The target is a NadR/Ttd14 AAA domain-containing protein from a Chloroflexota bacterium.

Target sequence: MKDDDPARASQPEHTPLIAIVGPCASGKTTLASALRDQGYNARAIAQEHSNIRDLWQKFSHADVLVYLDVSLEGTRERRPAGRFDQERLAIQTKRLGHARQHSDLYIHTDHLRREDVLDYVLAYLGDQQAS

Starting nanobody, numbered sequentially along the chain: QVQLQESGGGLVQAGGSLRLSCAASGTSVSINNMGWYRQAPGKEREFVATIFRIGTILYADSVKGRFTISRDNAKNTVYLQMNSLKPEDTAVYYCAVDDKSDGHKQYWGQGTQVTVSS

All structures and binding outcomes described here are computed, not measured.

Round 1 makes D98S in the binder's CDR3, where Asp98 lies against target Tyr106 and His108. Predicted binding is essentially unchanged, and the starting design stays. Serine keeps only the Tyr106 contact while other contacts rearrange, suggesting that the interface can adjust to a smaller residue here.

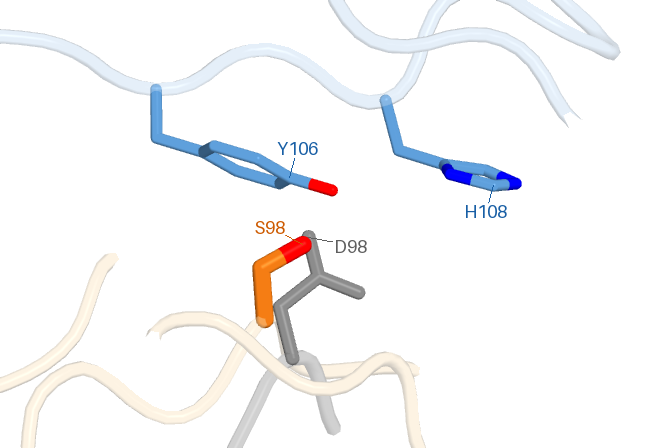
D98S beside target Tyr106 and His108, with the old side chain gray, the new one orange and target residues blue. These views use one predicted model apiece and draw its polar contacts as dashes; the text goes by what most predictions agree on, which may be fewer bonds.

Round 2 tests T56I at a CDR2 threonine that rests on target Tyr120. The variant comes out far behind in the prediction. It cannot be placed reliably on the target, so no contacts show whether the added bulk or the missing hydroxyl matters.

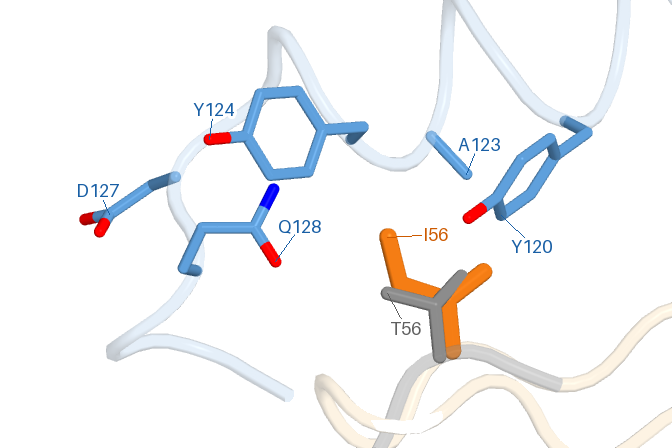
T56I with target Tyr120, Ala123 and Tyr124.

In round 3, L58N replaces a framework leucine that touches Asp116 and Asp119 on a target helix. Predicted binding is greatly reduced. No dependable complex emerges, though polar asparagine may be a poor substitute for leucine's hydrocarbon surface.

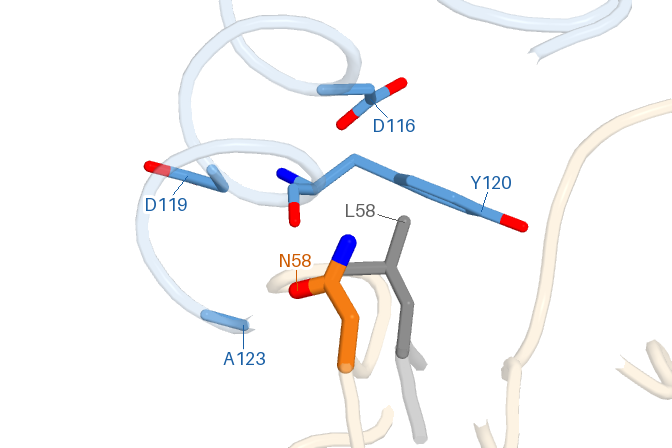
L58N with target Asp116, Asp119 and Tyr120.

Round 4 introduces H104W in CDR3, where histidine contacts target Arg100 and Tyr106. The variant is expected to be a stronger binder and becomes the best design so far. Tryptophan keeps both contacts and adds a backbone hydrogen bond to target Arg100 and a hydrogen bond to target Ser103. Its larger ring probably fills this site better, although the salt bridge from binder Asp61 to target Arg113 is lost.

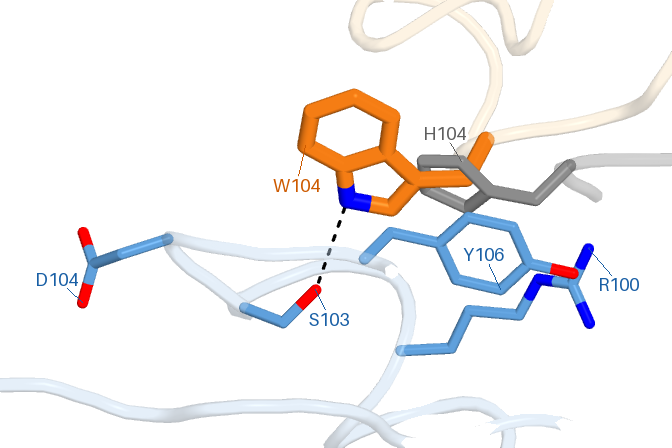
H104W with target Arg100, Ser103 and Tyr106.

Round 5 applies F52D+L58A+S101T to this design. Binder Phe52 in CDR2 meets target Tyr120, Leu58 now meets target Leu112 and Asp116, and Ser101 in CDR3 has no lasting partner. The combination is predicted to be harmful. Asp52 hydrogen-bonds to Tyr120, but Ala58 only grazes target His111, and binder Phe47 leaves Leu112. Lost nonpolar packing is a plausible cause, though no single mutation can be blamed.

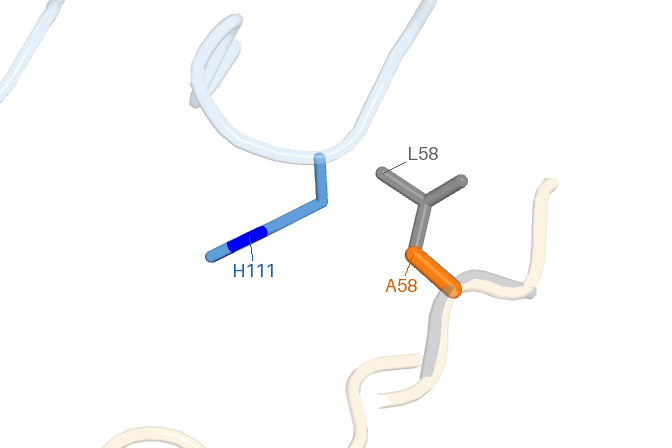
L58A near target His111, with the old binder overlaid on the new pose.

Round 6 tries L58R, replacing the same leucine against target Leu112 and Asp116. By the model, this variant is less likely to bind than the best design so far. Arginine forms a salt bridge with Asp116 but gives up Leu112, and the charge pair apparently does not repay the lost packing.

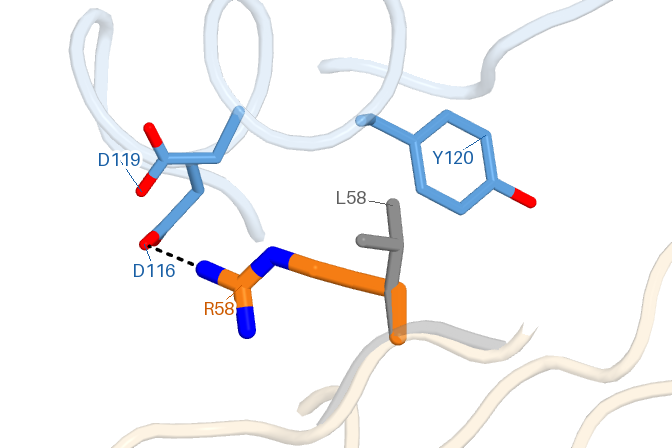
L58R with target Asp116, Asp119 and Tyr120, the old binder overlaid on the new pose.

In round 7, W104Y changes the ring that engages target Arg100, Ser103 and Tyr106. The two designs come out about level in the prediction, and Trp104 is retained. Tyrosine preserves the packing and the Ser103 hydrogen bond, though not the backbone bond to Arg100, so either large aromatic residue seems to serve.

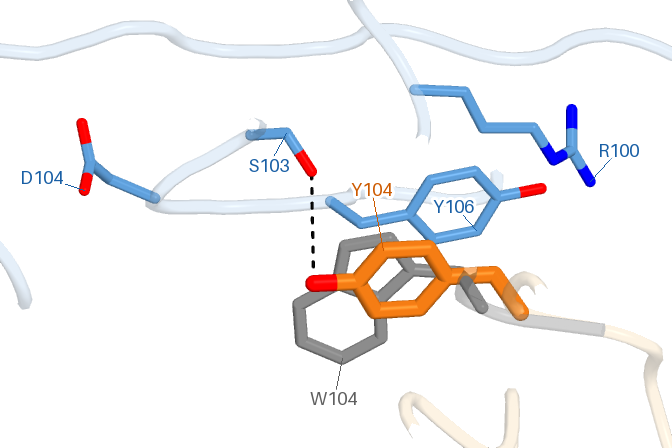
W104Y with target Arg100, Ser103 and Tyr106.

Round 8 makes S101L at a CDR3 position with no persistent target contact. The mutation is predicted to be harmless but brings no gain and is not kept. Leucine finds no partner either, which probably explains the indifference, although binder Phe47 loses touch with target Leu112.

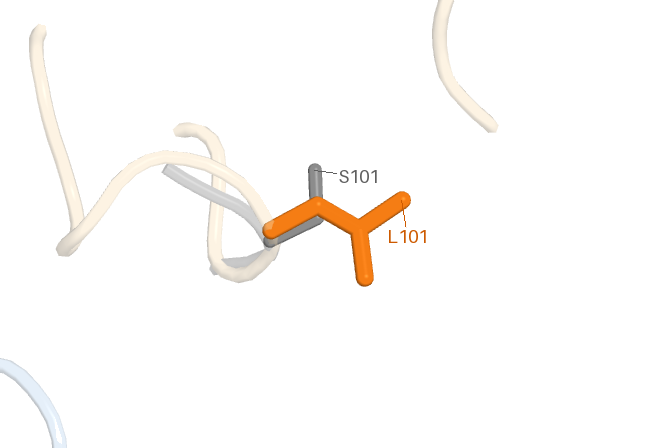
S101L, with no target residue close enough to draw.

Round 9 tests D98F, where the aspartate now lies on target Tyr106 and hydrogen-bonds to target His108. Predicted binding is reduced. Phenylalanine touches both strand residues but cannot make that hydrogen bond, and new bonds elsewhere do not compensate. Since serine is tolerated without a His108 contact, the ring's bulk may be the larger problem.

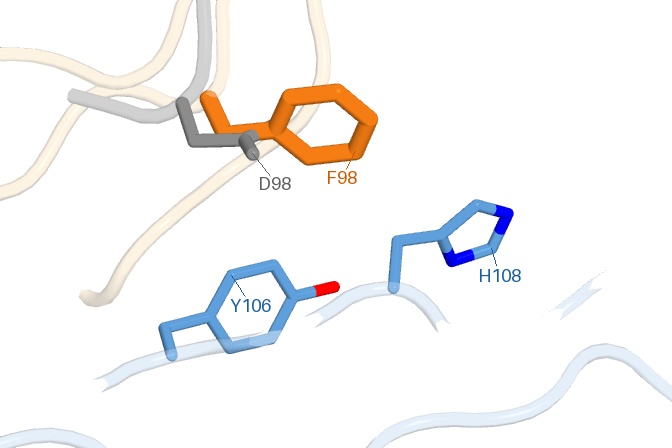
D98F with target Tyr106 and His108.

In round 10, R53S removes a CDR2 arginine that hydrogen-bonds to the backbone of target Asp104. The variant is about as likely to bind, by the model, and Arg53 stays. Serine merely brushes target Tyr120, suggesting that the lost bond contributes little.

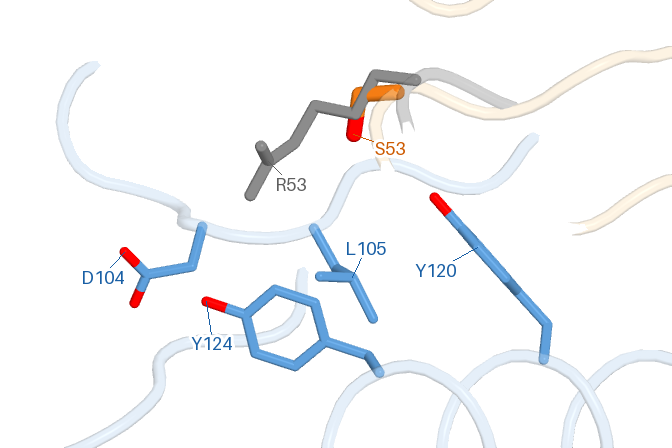
R53S with target Asp104, Leu105 and Tyr120.

Round 11 introduces F52L at the CDR2 phenylalanine resting on target Tyr120. It comes out ahead in the prediction, so the best design so far now carries F52L+H104W. Leucine keeps the Tyr120 contact, while binder Phe47 parts from target Leu112. A smaller hydrophobic side chain may settle more easily against the helix, but the contacts do not explain the gain.

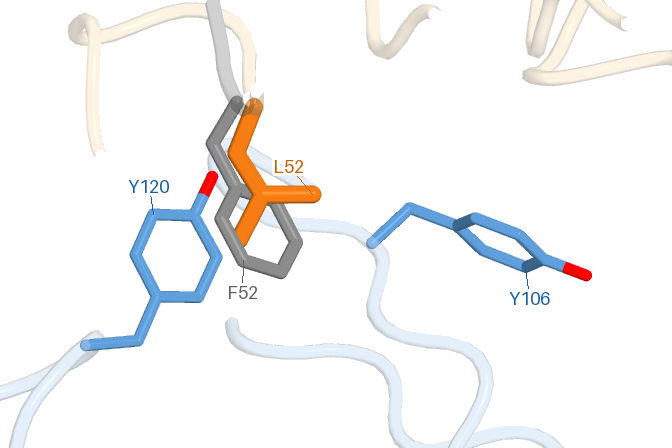
F52L with target Tyr106 and Tyr120.

Round 12 combines I54W+D98Q+K105A. Binder Ile54 in CDR2 sits against target Tyr120, Ala123 and Tyr124, Asp98 engages target Tyr106 and His108, and Lys105 in CDR3 skims target Arg100. The result is expected to be a much weaker binder, and no bound arrangement is credible. Tryptophan might crowd the helix, but its effect cannot be separated from the others.

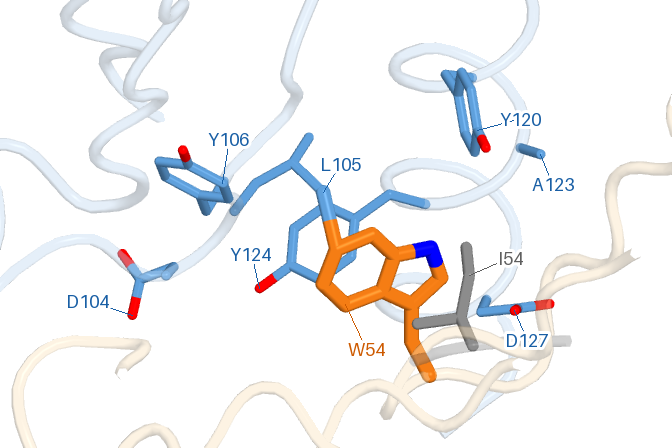
I54W with target Tyr120, Ala123, Tyr124 and nearby residues.

Round 13 makes N33I+K105Y+Q106N. Binder Asn33 in CDR1 hydrogen-bonds to the backbone of target Tyr106, Lys105 lightly touches target Arg100, and binder Gln106 hydrogen-bonds to target His108. The set is predicted to be very harmful, leaving the nanobody's position uncertain. Disrupted hydrogen bonding along the target strand is one possible reason.

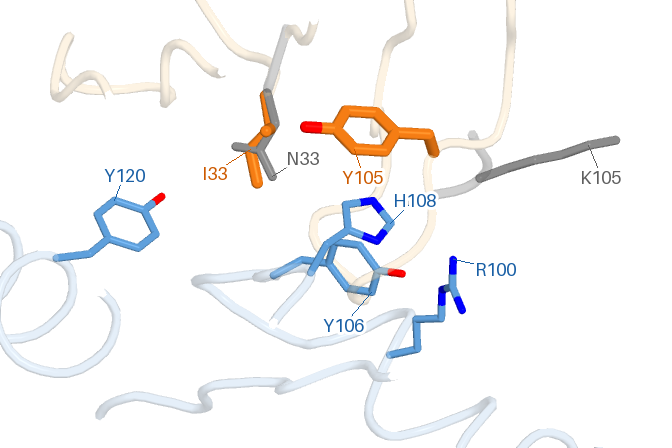
N33I+K105Y with target Arg100, Tyr106 and His108, the variant overlaid on the earlier design's pose.

Round 14 repeats T56I, now alongside Leu52 and Trp104, with the threonine still on target Tyr120. The variant falls behind the best design so far in the prediction. This time isoleucine can be located, touching target Tyr120 and Ala123. Both tests suggest that the smaller, polar threonine suits this spot, although the contacts do not show why.

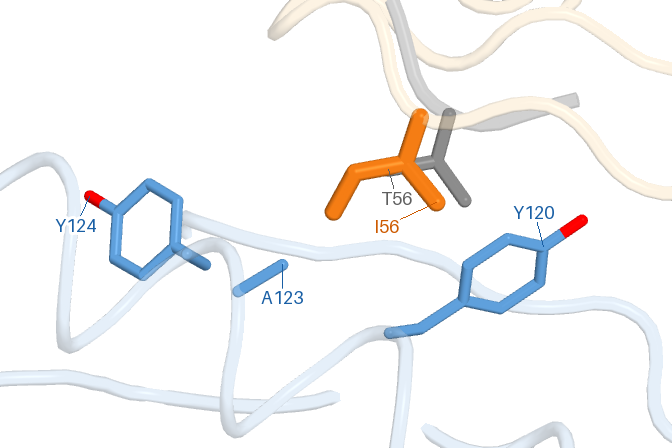
T56I beside target Tyr120, Ala123 and Tyr124.

In round 15, W104H restores histidine where tryptophan covers target Arg100, Leu105 and Tyr106 and hydrogen-bonds to Arg100 and Ser103. Predicted binding is reduced. The binder shifts, and histidine loses Leu105 and those hydrogen bonds while gaining a backbone bond to target His108. As in round 4, a larger ring appears to anchor CDR3 better.

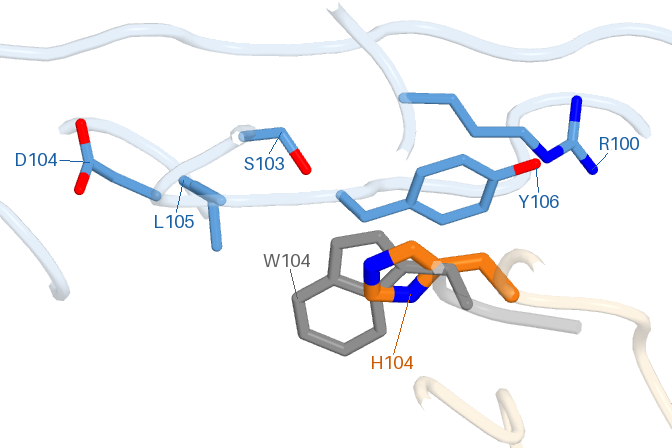
W104H with target Arg100, Ser103, Leu105 and Tyr106.

Round 16 alters CDR3 with D98Q+W104Y+K105Q. Beforehand, Asp98 contacts target Tyr106 and His108, Trp104 occupies the site between target Arg100 and Tyr106, and Lys105 just reaches Arg100. By the model, the variant is far less likely to bind, and it yields no trustworthy complex. Because W104Y alone is tolerated in round 7, the glutamines or the combination are the likelier cause.

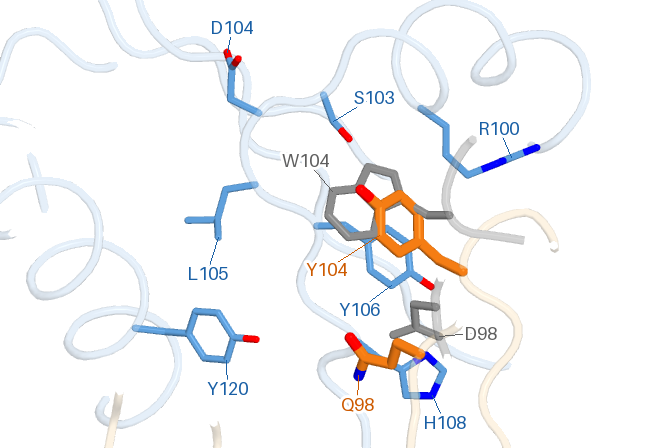
D98Q+W104Y with target Arg100, Tyr106 and His108.

Round 17 tests I54M+D98G+G103S. Binder Ile54 lies on the target helix around Tyr120, Asp98 bonds to target His108, and Gly103 makes a backbone hydrogen bond to target Arg100. The variant comes out far behind in the prediction, with no reliable contacts to inspect. Adding one glycine and removing another could reshape CDR3, though the methionine may also contribute.

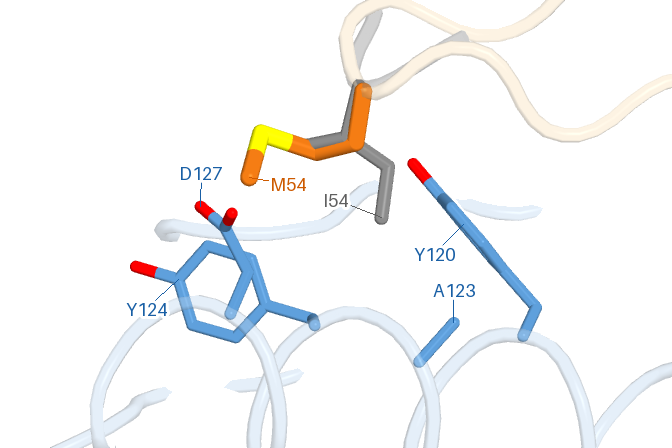
I54M with target Tyr120, Ala123 and Tyr124, the variant overlaid on the earlier design's pose.

Round 18 introduces L58R+K100R+Q106S. Binder Leu58 rests on target Leu112 and Asp116, Lys100 grazes target Ser103 and Asp104, and Gln106 hydrogen-bonds to target His108. Predicted binding is improved, and the mutations are kept. In a shifted pose, Arg58 forms a salt bridge with Asp116 while contacting Leu112, despite lying against the like-charged target Arg113. Binder Ser106 hydrogen-bonds to target Arg100, whereas the binder's own Arg100 remains peripheral. Binder Leu52 moves from target Tyr120 to Ile107, and binder Asn33 now bonds to Tyr120. Keeping Leu112 may distinguish this result from round 6, but the gain belongs to the whole set.

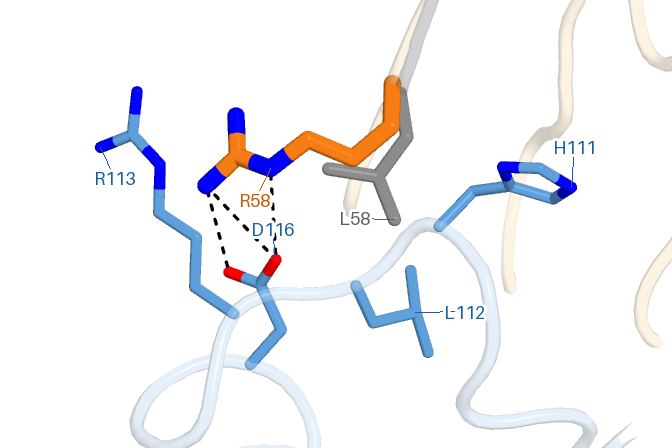
L58R with target Leu112, Arg113 and Asp116, the old binder overlaid on the new pose.

The best design overall carries F52L+L58R+K100R+H104W+Q106S. It is expected to be a much stronger binder than the starting nanobody, and its interface is modelled with moderate confidence.

Final sequence: QVQLQESGGGLVQAGGSLRLSCAASGTSVSINNMGWYRQAPGKEREFVATILRIGTIRYADSVKGRFTISRDNAKNTVYLQMNSLKPEDTAVYYCAVDDRSDGWKSYWGQGTQVTVSS

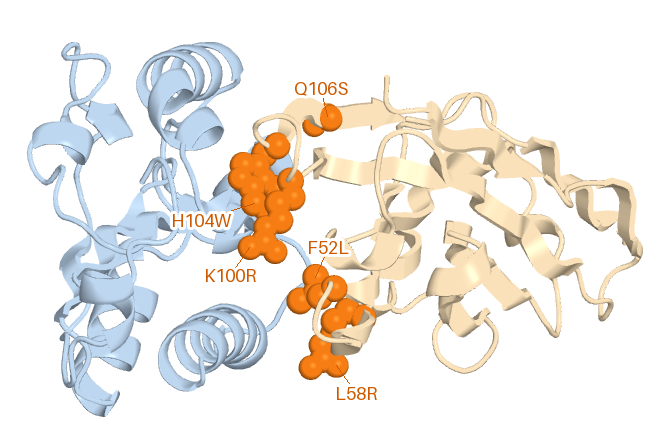
The final complex, with the target pale blue, the binder pale orange and side chains that differ from the start as orange spheres.

Against this target, the predictions favor a large aromatic residue at binder position 104, tryptophan or tyrosine, set against target Arg100 and Tyr106. Nearby, position 98 suits a small polar residue such as aspartate or serine, facing the target strand. In CDR2, they favor leucine over phenylalanine at 52 and threonine at 56. Binder Asn33 and Ile54 meet target Tyr120 in the final complex, but neither is tested alone. Position 58 appears to need enough hydrocarbon to pack near target Leu112 and Asp116, supplied by leucine or, in the shifted pose with K100R+Q106S, by arginine. Positions 53 and 101 tolerate the single substitutions tried.

The predictions argue against histidine at 104, phenylalanine at 98, isoleucine at 56 and asparagine at 58, and against the tested combinations that replace Asp98 or Asn33. They also suggest that a new salt bridge is not worth pursuing at the cost of neighboring nonpolar packing.